Student: Which surface of the target does this nanobody cover? The target is a MATH domain-containing protein from Brassicaceae, possibly just one domain of it.

Target sequence: MASDFSLKNQQLRNAYMGVLLNLIMTLCQSPKELTMDDLNKADRTVLDLTKAGFKLHWLRQKLDEAFMKKEKKREIRAQIRLLEEKVKKRKLSLSDLESDLKKQKDAALATETSFDFCDIV

Starting nanobody: QVQLVETGGGLVQAGGSLRLSCVASGGTDSINAYGWFRQAPGKERDFVAGIRSASGSTYYQDSVKGRFTISRDNAKNTVYLQMNSLKPEDTAVYYCKADSRGIMSDDDDYDVWGRGTLVTVSS

Backbone model:
């Protein structure tokens, strides 16, 4: 009975160890940015493993840092998109103003050209 | 539908303290995290602090670490930002955000924002 219980507990611990190792490899060796959903899932996994008795303070710290960086990066990307829209809009306004200026210069030149006293022959 | 209301802003001298409150109402059970952001005059909105709903873990922008503390009272559905050792550069409108998991096909996470509360730090 006790050995059967111990074996079942060991099988569960081995499964949790597998989950932990996979999570560590995903978080620490991936060169690509994790999504907010990935981080949310990792947060719940670390919480569950901590309740199961794993001492994961170091991993919790890495997750907290990742959440902070993700929040800041998302906000910066939103700010960049807004600035790009503003730049595009101002370029269109500048192009319109340049066109209006050219029209006035052409009109002024046409007035000067049609007034010519020295045309001979 | 989740709604957020910030309070606690005001005028304070440099070195002083303020406590901001964000009261959440509506379907708050679906919220994964709360955060505080700020937007200074003429600047873009920037992250300040966050707290995870399930784990209670907190995370901070470096410029406020050690001076600001985010906390949550589940019984009151309220998130706090305790701001100590305030500096004039902390002057901004402070916004509360909730990271609500929207169940929409192919949509990103839904962010819910409060209206903001003004904090002015005079020198």
């Amino acid at each position: 009975m006790a050995s059967d219980f111990s074996l079942k507990n060991q099988q569960l611990r081995n499964a949790y160890m597998g989950v932990l190792l996979n999570l560590i490899m995903t978080l620490c060796q991936s060169p690509k940015e994790l999504t907010m959903d990935d981080l949310n899932k990792a947060d719940r996994t670390v919480l569950d493993l901590t309740k199961a008795g794993f001492k994961l303070h170091w991993l919790r710290q890495k997750l907290d840092e990742a959440f902070m960086k993700k929040e800041k990066k998302r906000e910066i990307r939103a700010q960049i998109r807004l600035l790009e829209e503003k730049v595009k809009k101002r370029k269109l306004s500048l192009s319109d103003l340049e066109s209006d200026l050219k029209k006035q210069k052409d009109a002024a030149l046409a007035t000067e050209t049609s007034f010519d006293f020295c045309d001979i022959v | 539908q989740v709604q957020l209301v910030e309070t606690g802003g005001g005028l304070v001298q440099a070195g002083g303290s303020l406590r901001l409150s964000c009261v959440a109402s509506g379907g708050t059970d679906s919220i994964n995290a709360y955060g505080w952001f700020r937007q200074a005059p003429g600047k873009e909105r920037d992250f300040v602090a966050g707290i995870r709903s399930a784990s209670g873990s907190t995370y901070y922008q470096d410029s406020v670490k050690g001076r600001f503390t985010i906390s949550r009272d589940n019984a009151k559905n309220t998130v706090y930002l305790q701001m100590n050792s305030l500096k004039p550069e902390d002057t901004a409108v402070y916004y509360c955000k909730a990271d609500s998991r929207g169940i929409m096909s192919d949509d990103d996470d839904y962010d819910v924002w409060g209206r903001g509360t003004l904090v002015t730090v005079s020198s």

Tutor: It covers a mostly helical, highly charged surface running from about Asn40 to Gln79, with a hydrophobic patch at Phe67 and Met68. The binder's CDR2 lies over the stretch from Asn40 to Met68, while framework residues and CDR3 meet Glu71, Arg74 and Glu75. Numbering is sequential along each chain, with no antibody scheme. Every structure and binding effect here is computed, not measured. Each variant is compared with the reference, the best design up to that point.

Student: What happens on mutating the binder's lysine 97 to valine?

Tutor: Computed binding goes down. Lys97, in CDR3, forms a salt bridge with the target's Glu71, although it also sits near the like-charged Arg74. With valine there is no reliable pose to inspect. A short, neutral side chain cannot make that bridge, which probably matters more than relieving the repulsion.

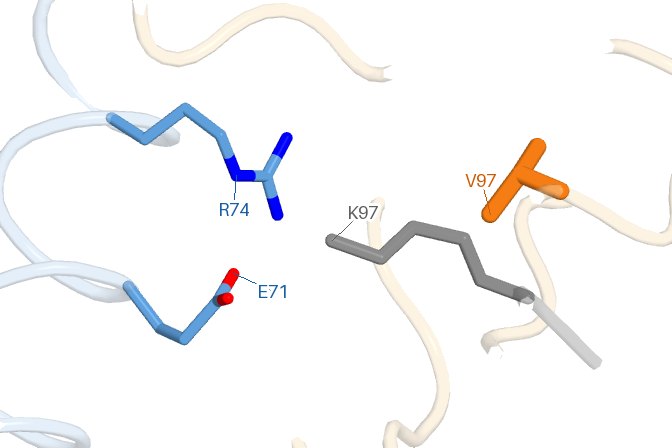
Lysine 97 to valine beside Glu71 and Arg74, with the old side chain gray, the new one orange and target residues blue. These views use one predicted model apiece and draw its polar contacts as dashes; the discussion ignores those that don't recur across predictions.

Student: And alanine 54 to leucine, in CDR2?

Tutor: The calculation is essentially indifferent. Alanine only grazes the target's Leu47, whereas leucine rests against both Leu47 and Arg44. There is room for the larger side chain, but the added contact brings no predicted gain, so alanine stays.

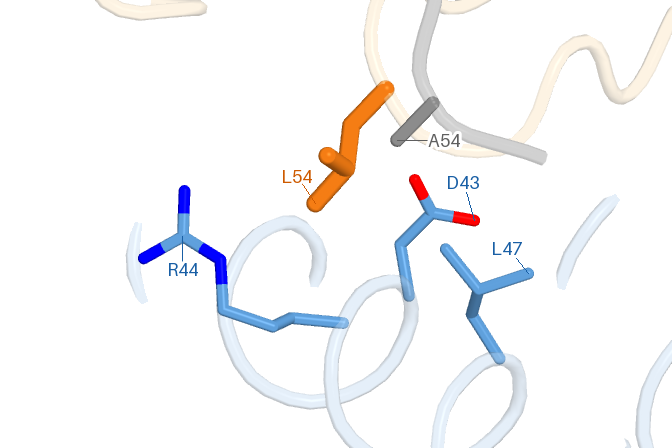
Alanine 54 to leucine, with the target's Asp43, Arg44 and Leu47.

Student: What about serine 57 to valine?

Tutor: That is disfavored by the calculation. Ser57, also in CDR2, lies against the target's Arg60, and the valine variant cannot be placed with confidence. A branched, nonpolar group may suit this charged spot less well than a small hydroxyl.

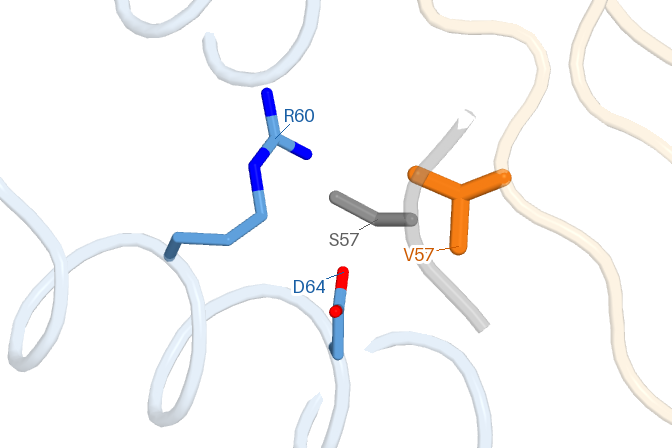
Serine 57 to valine, near the target's Arg60 and Asp64.

Student: How does methionine 104 to glutamate fare?

Tutor: Computed binding goes up sharply, and this variant becomes the reference. Neither side chain at this CDR3 position keeps a steady contact with the target. Elsewhere, the binder's Asp106 gains a salt bridge to Lys70, while its Arg52 loses one to Asp43. The loop may settle differently with a charged residue in place of a hydrophobic one, but the contacts don't explain so large a gain.

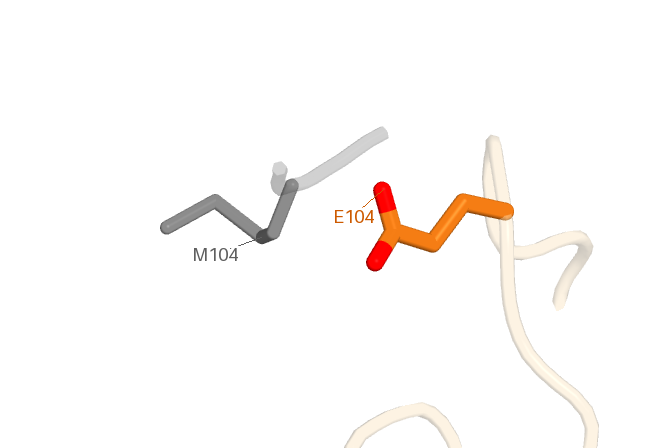
Methionine 104 to glutamate, with the old binder laid onto the new pose and no target residue close enough to draw.

Student: With Glu104 in place, what about isoleucine 103 to glycine together with aspartate 111 to glutamine?

Tutor: The pair is favored, and both mutations join the reference. Position 103 has no steady target contact before or after. Asp111 has a salt bridge to the target's Arg74, which glutamine merely brushes, and the binder's Asp108 loses its bridge to Arg81. Those losses hardly explain an improvement. Glycine might let CDR3 bend more comfortably, but neither mutation can be credited alone.

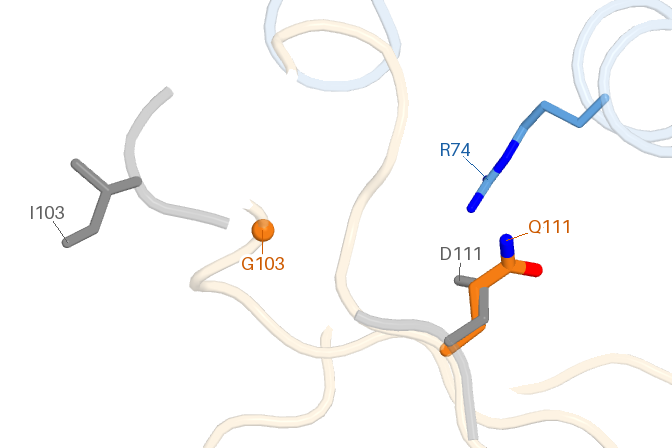
Isoleucine 103 to glycine and aspartate 111 to glutamine, with the target's Arg74.

Student: Suppose we combine serine 57 to asparagine with aspartate 107 to proline?

Tutor: Computed binding drops. In the current reference, Ser57 touches the target's Arg60 and hydrogen-bonds to Asp64, and asparagine preserves both contacts. Proline gives up Asp107's salt bridge to Arg77 and only skims Thr35, Met36 and Asp37. The binder's Arg101 also comes near the target's Arg44, a like charge. A reshaped CDR3 could be responsible, though the two mutations aren't separated.

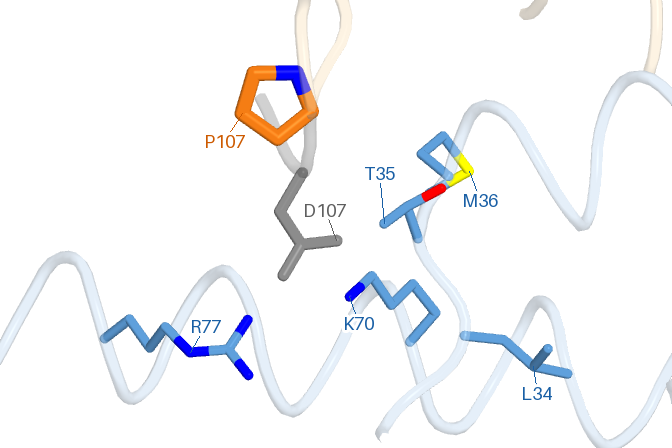
Aspartate 107 to proline, with target residues including Thr35, Met36 and Arg77.

Student: What does tyrosine 59 to leucine do?

Tutor: It is strongly disfavored. Tyr59, in CDR2, lies across the target's Asp64, Phe67 and Met68. Leucine keeps the first two but loses Met68. The binder's Asp46 also loses a salt bridge to Lys72, while its Asn32 picks up contact with Asn40. Hydrophobicity alone seems insufficient here, and tyrosine's reach and shape probably count.

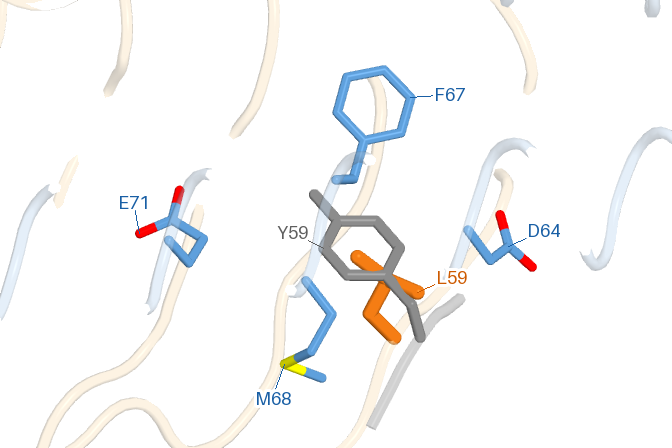
Tyrosine 59 to leucine, facing the target's Asp64, Phe67, Met68 and Glu71.

Student: And tyrosine 34 to phenylalanine, in CDR1?

Tutor: Computed binding holds about level. Neither ring makes lasting contact with the target, so the hydroxyl appears dispensable. The binder's Asp108 regains its bridge to Arg81 without evident benefit, and the reference keeps tyrosine.

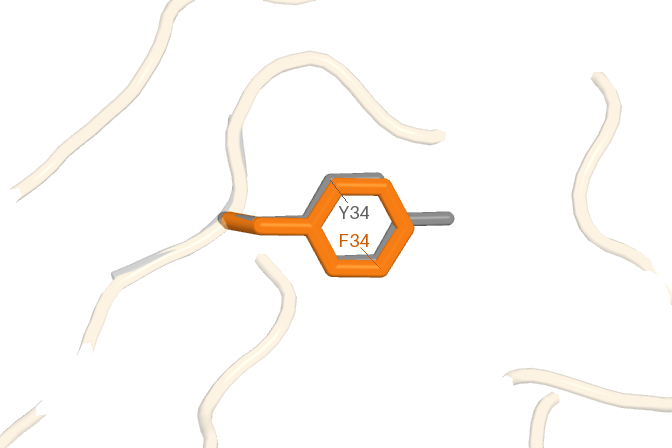
Tyrosine 34 to phenylalanine, with no target residue near enough to show.

Student: What about aspartate 107 to glutamine?

Tutor: It is neither favored nor disfavored, so aspartate stays. The salt bridge to the target's Arg77 disappears, and glutamine just grazes Arg81. That bridge therefore seems expendable, and its loss alone is unlikely to explain the drop in the variant carrying Pro107.

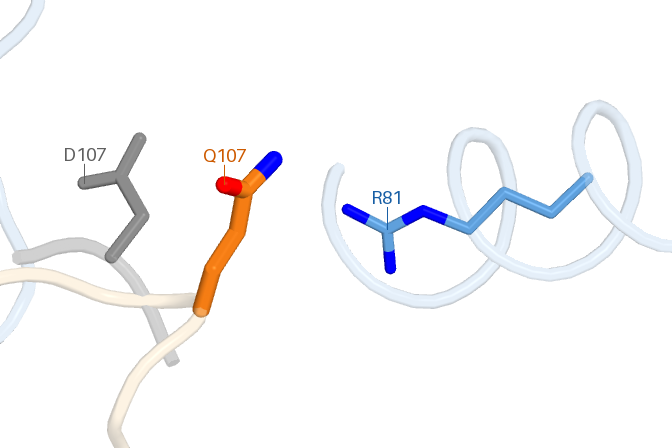
Aspartate 107 to glutamine near the target's Arg81, with the old binder laid onto the new pose.

Student: How about serine 57 to histidine plus tyrosine 59 to glutamine?

Tutor: Computed binding falls steeply. Histidine retains the contact with the target's Arg60 and the hydrogen bond to Asp64. Glutamine hydrogen-bonds to Asp64's backbone and still touches Met68, but leaves Phe67. In the framework, Asp46 loses the target's Lys72 and Phe47 loses Glu71. Poorer coverage of the hydrophobic patch would fit the Leu59 result, although histidine may contribute.

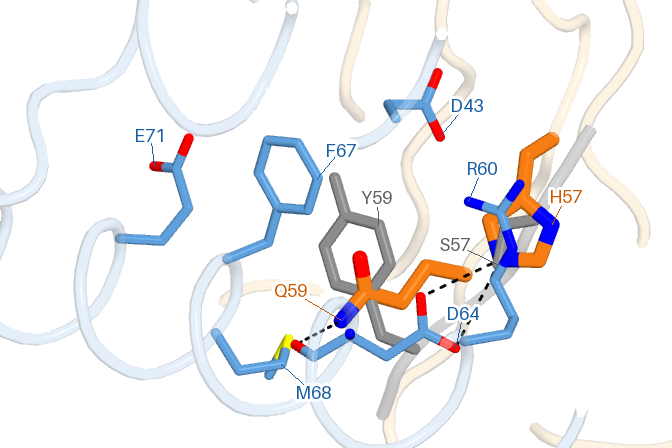
Serine 57 to histidine and tyrosine 59 to glutamine, with target residues including Arg60, Asp64, Phe67 and Met68.

Student: What comes of arginine 52 to asparagine?

Tutor: The calculation disfavors it heavily. Arg52 extends from CDR2 to hydrogen-bond with the target's Asn40 and lie against Asp43 and Phe67. The variant has no trustworthy pose. Asparagine can form hydrogen bonds, but it probably lacks the length to span these residues, and it offers no positive charge beside Asp43.

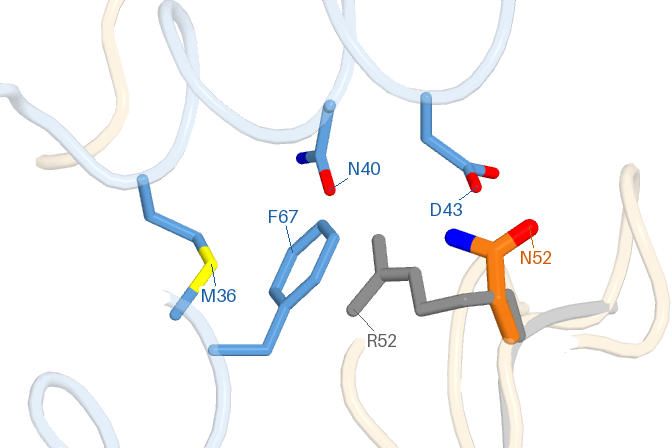
Arginine 52 to asparagine, laid onto the earlier design's pose, with the target's Met36, Asn40, Asp43 and Phe67.

Student: And serine 57 to asparagine with tyrosine 59 to phenylalanine?

Tutor: Computed binding goes far down. The reference's contacts with the target's Arg60, Asp64, Phe67 and Met68 give way to an uncertain pose. Phenylalanine keeps the ring, so the tyrosine hydroxyl may matter. However, Asn57 also appears in another disfavored pair, so the blame can't be assigned.

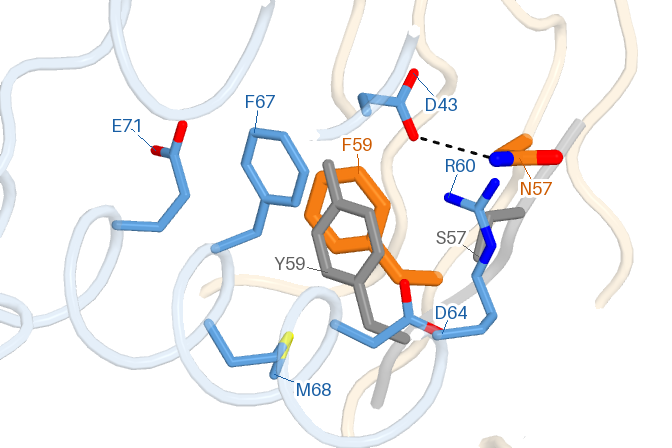
Serine 57 to asparagine and tyrosine 59 to phenylalanine, with target residues including Arg60, Asp64, Phe67 and Met68.

Student: What if we change aspartate 99 to arginine, in CDR3?

Tutor: That is disfavored by a wide margin. Asp99 bridges to the target's Arg74 while sitting near the like-charged Glu71. Arginine reverses this, bridging to Glu71, approaching Arg74 and also touching Met36. New salt bridges appear elsewhere too, from the binder's Arg101 to Asp37 and its Asp109 to Arg74, so added contacts are no guarantee. Perhaps, with Lys97 already serving Glu71, a second positive charge near Arg74 upsets the balance.

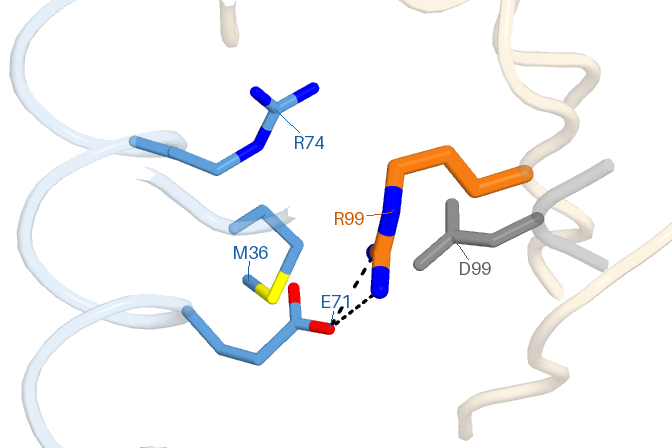
Aspartate 99 to arginine, with the target's Met36, Glu71 and Arg74.

Student: How does tyrosine 110 to asparagine compare?

Tutor: Computed binding is about unchanged. Neither residue at this CDR3 position steadily touches the target, which may be why losing the ring is tolerated. The reference remains as it is.

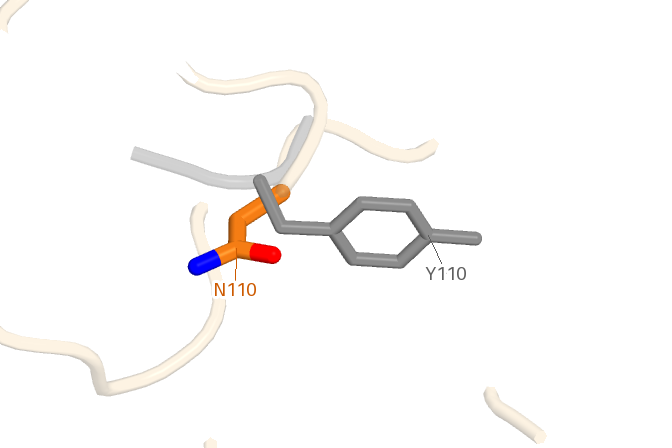
Tyrosine 110 to asparagine, with no target residue within drawing range.

Student: What about serine 57 to glycine alongside glutamine 111 to tyrosine?

Tutor: The combination is disfavored. Glycine gives up serine's contacts with the target's Arg60 and Asp64. Tyrosine leans on Arg74 and hydrogen-bonds to it, where glutamine hardly reaches, and the binder's Asp109 gains a bridge to Arg74. The CDR2 loss may outweigh these additions, but neither mutation is tested alone.

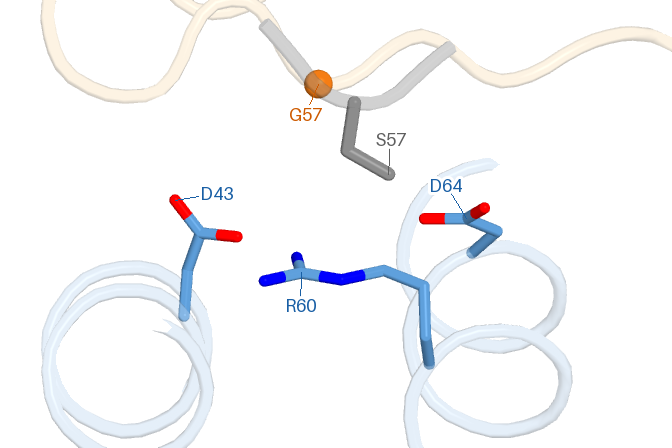
Serine 57 to glycine, with the target's Asp43, Arg60 and Asp64.

Student: And aspartate 106 to proline?

Tutor: The calculation shows no real change, and aspartate is retained. In this reference, Asp106 rests on the target's Thr35, whereas proline lightly touches Met36 and Asp37. This part of CDR3 seems to need neither the charge nor that particular contact.

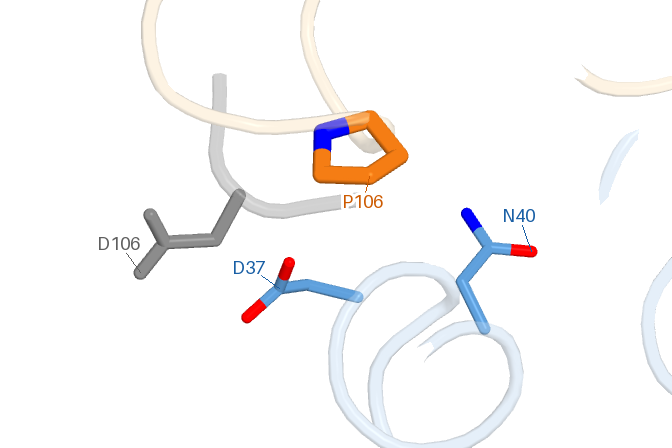
Aspartate 106 to proline near the target's Asp37 and Asn40, with the old binder laid onto the new pose.

Student: What happens with serine 55 to tyrosine and serine 57 to glutamate?

Tutor: Computed binding declines sharply. Ser55 hydrogen-bonds to the target's Asp43 and touches Leu47, while Ser57 engages Arg60 and Asp64. No dependable pose emerges for the variant. Tyrosine could crowd the helix, and glutamate could be repelled by Asp64 despite the nearby Arg60. Either or both may be responsible.

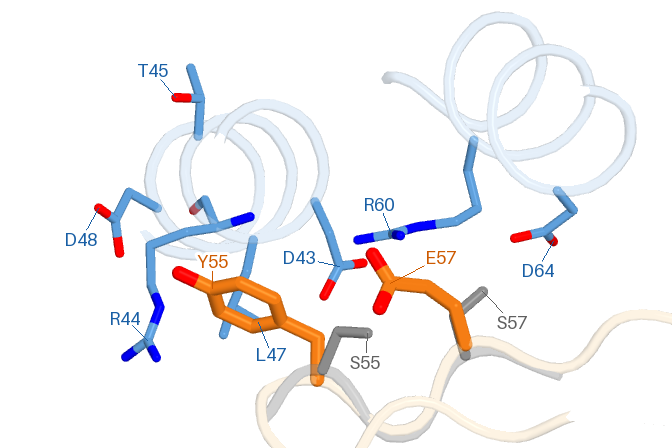
Serine 55 to tyrosine and serine 57 to glutamate, laid onto the earlier design's pose, with target residues including Asp43, Leu47, Arg60 and Asp64.

Student: Which design comes out best overall?

Tutor: The one carrying isoleucine 103 to glycine, methionine 104 to glutamate and aspartate 111 to glutamine. Its computed binding is far better than the starting design's, and its predicted interface is moderately confident.

Final nanobody: QVQLVETGGGLVQAGGSLRLSCVASGGTDSINAYGWFRQAPGKERDFVAGIRSASGSTYYQDSVKGRFTISRDNAKNTVYLQMNSLKPEDTAVYYCKADSRGGESDDDDYQVWGRGTLVTVSS

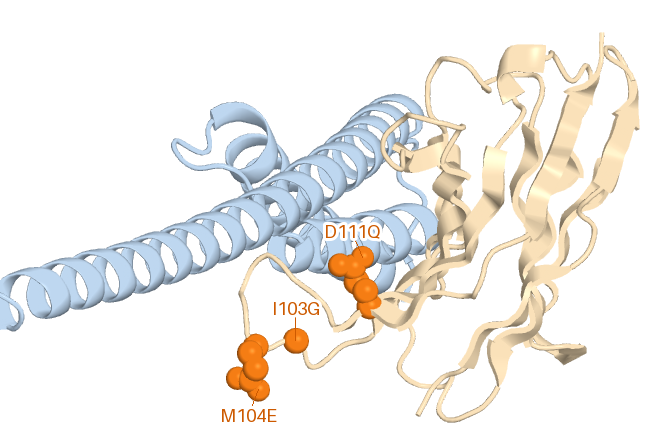
The whole final complex, with the target pale blue, the binder pale orange and side chains that differ from the start as orange spheres.

Student: So what does this target want from a binder?

Tutor: The predictions favor a closely fitted CDR2: a long, positive Arg52 spanning the target's Asn40, Asp43 and Phe67, and Tyr59 covering Asp64, Phe67 and Met68. They also favor small, hydrogen-bonding serines at 55 and 57. Every variant replacing Ser57 is disfavored, though only valine is tested singly, and Ser55 changes only in a pair.

In CDR3, they favor positive Lys97 opposite the target's Glu71 and negative Asp99 opposite Arg74. Glu104, and Gly103 together with Gln111, improve computed binding with little direct contact. The framework's Phe37, Arg45, Asp46 and Phe47 meet the target from Met68 to Glu75, but their preferences are untested. Binder positions 34, 54, 106, 107 and 110 tolerate the single mutations tried.

The predictions argue against shortening Arg52 or Tyr59, removing the charge at 97, reversing it at 99, or trading the CDR2 serines for bulkier side chains.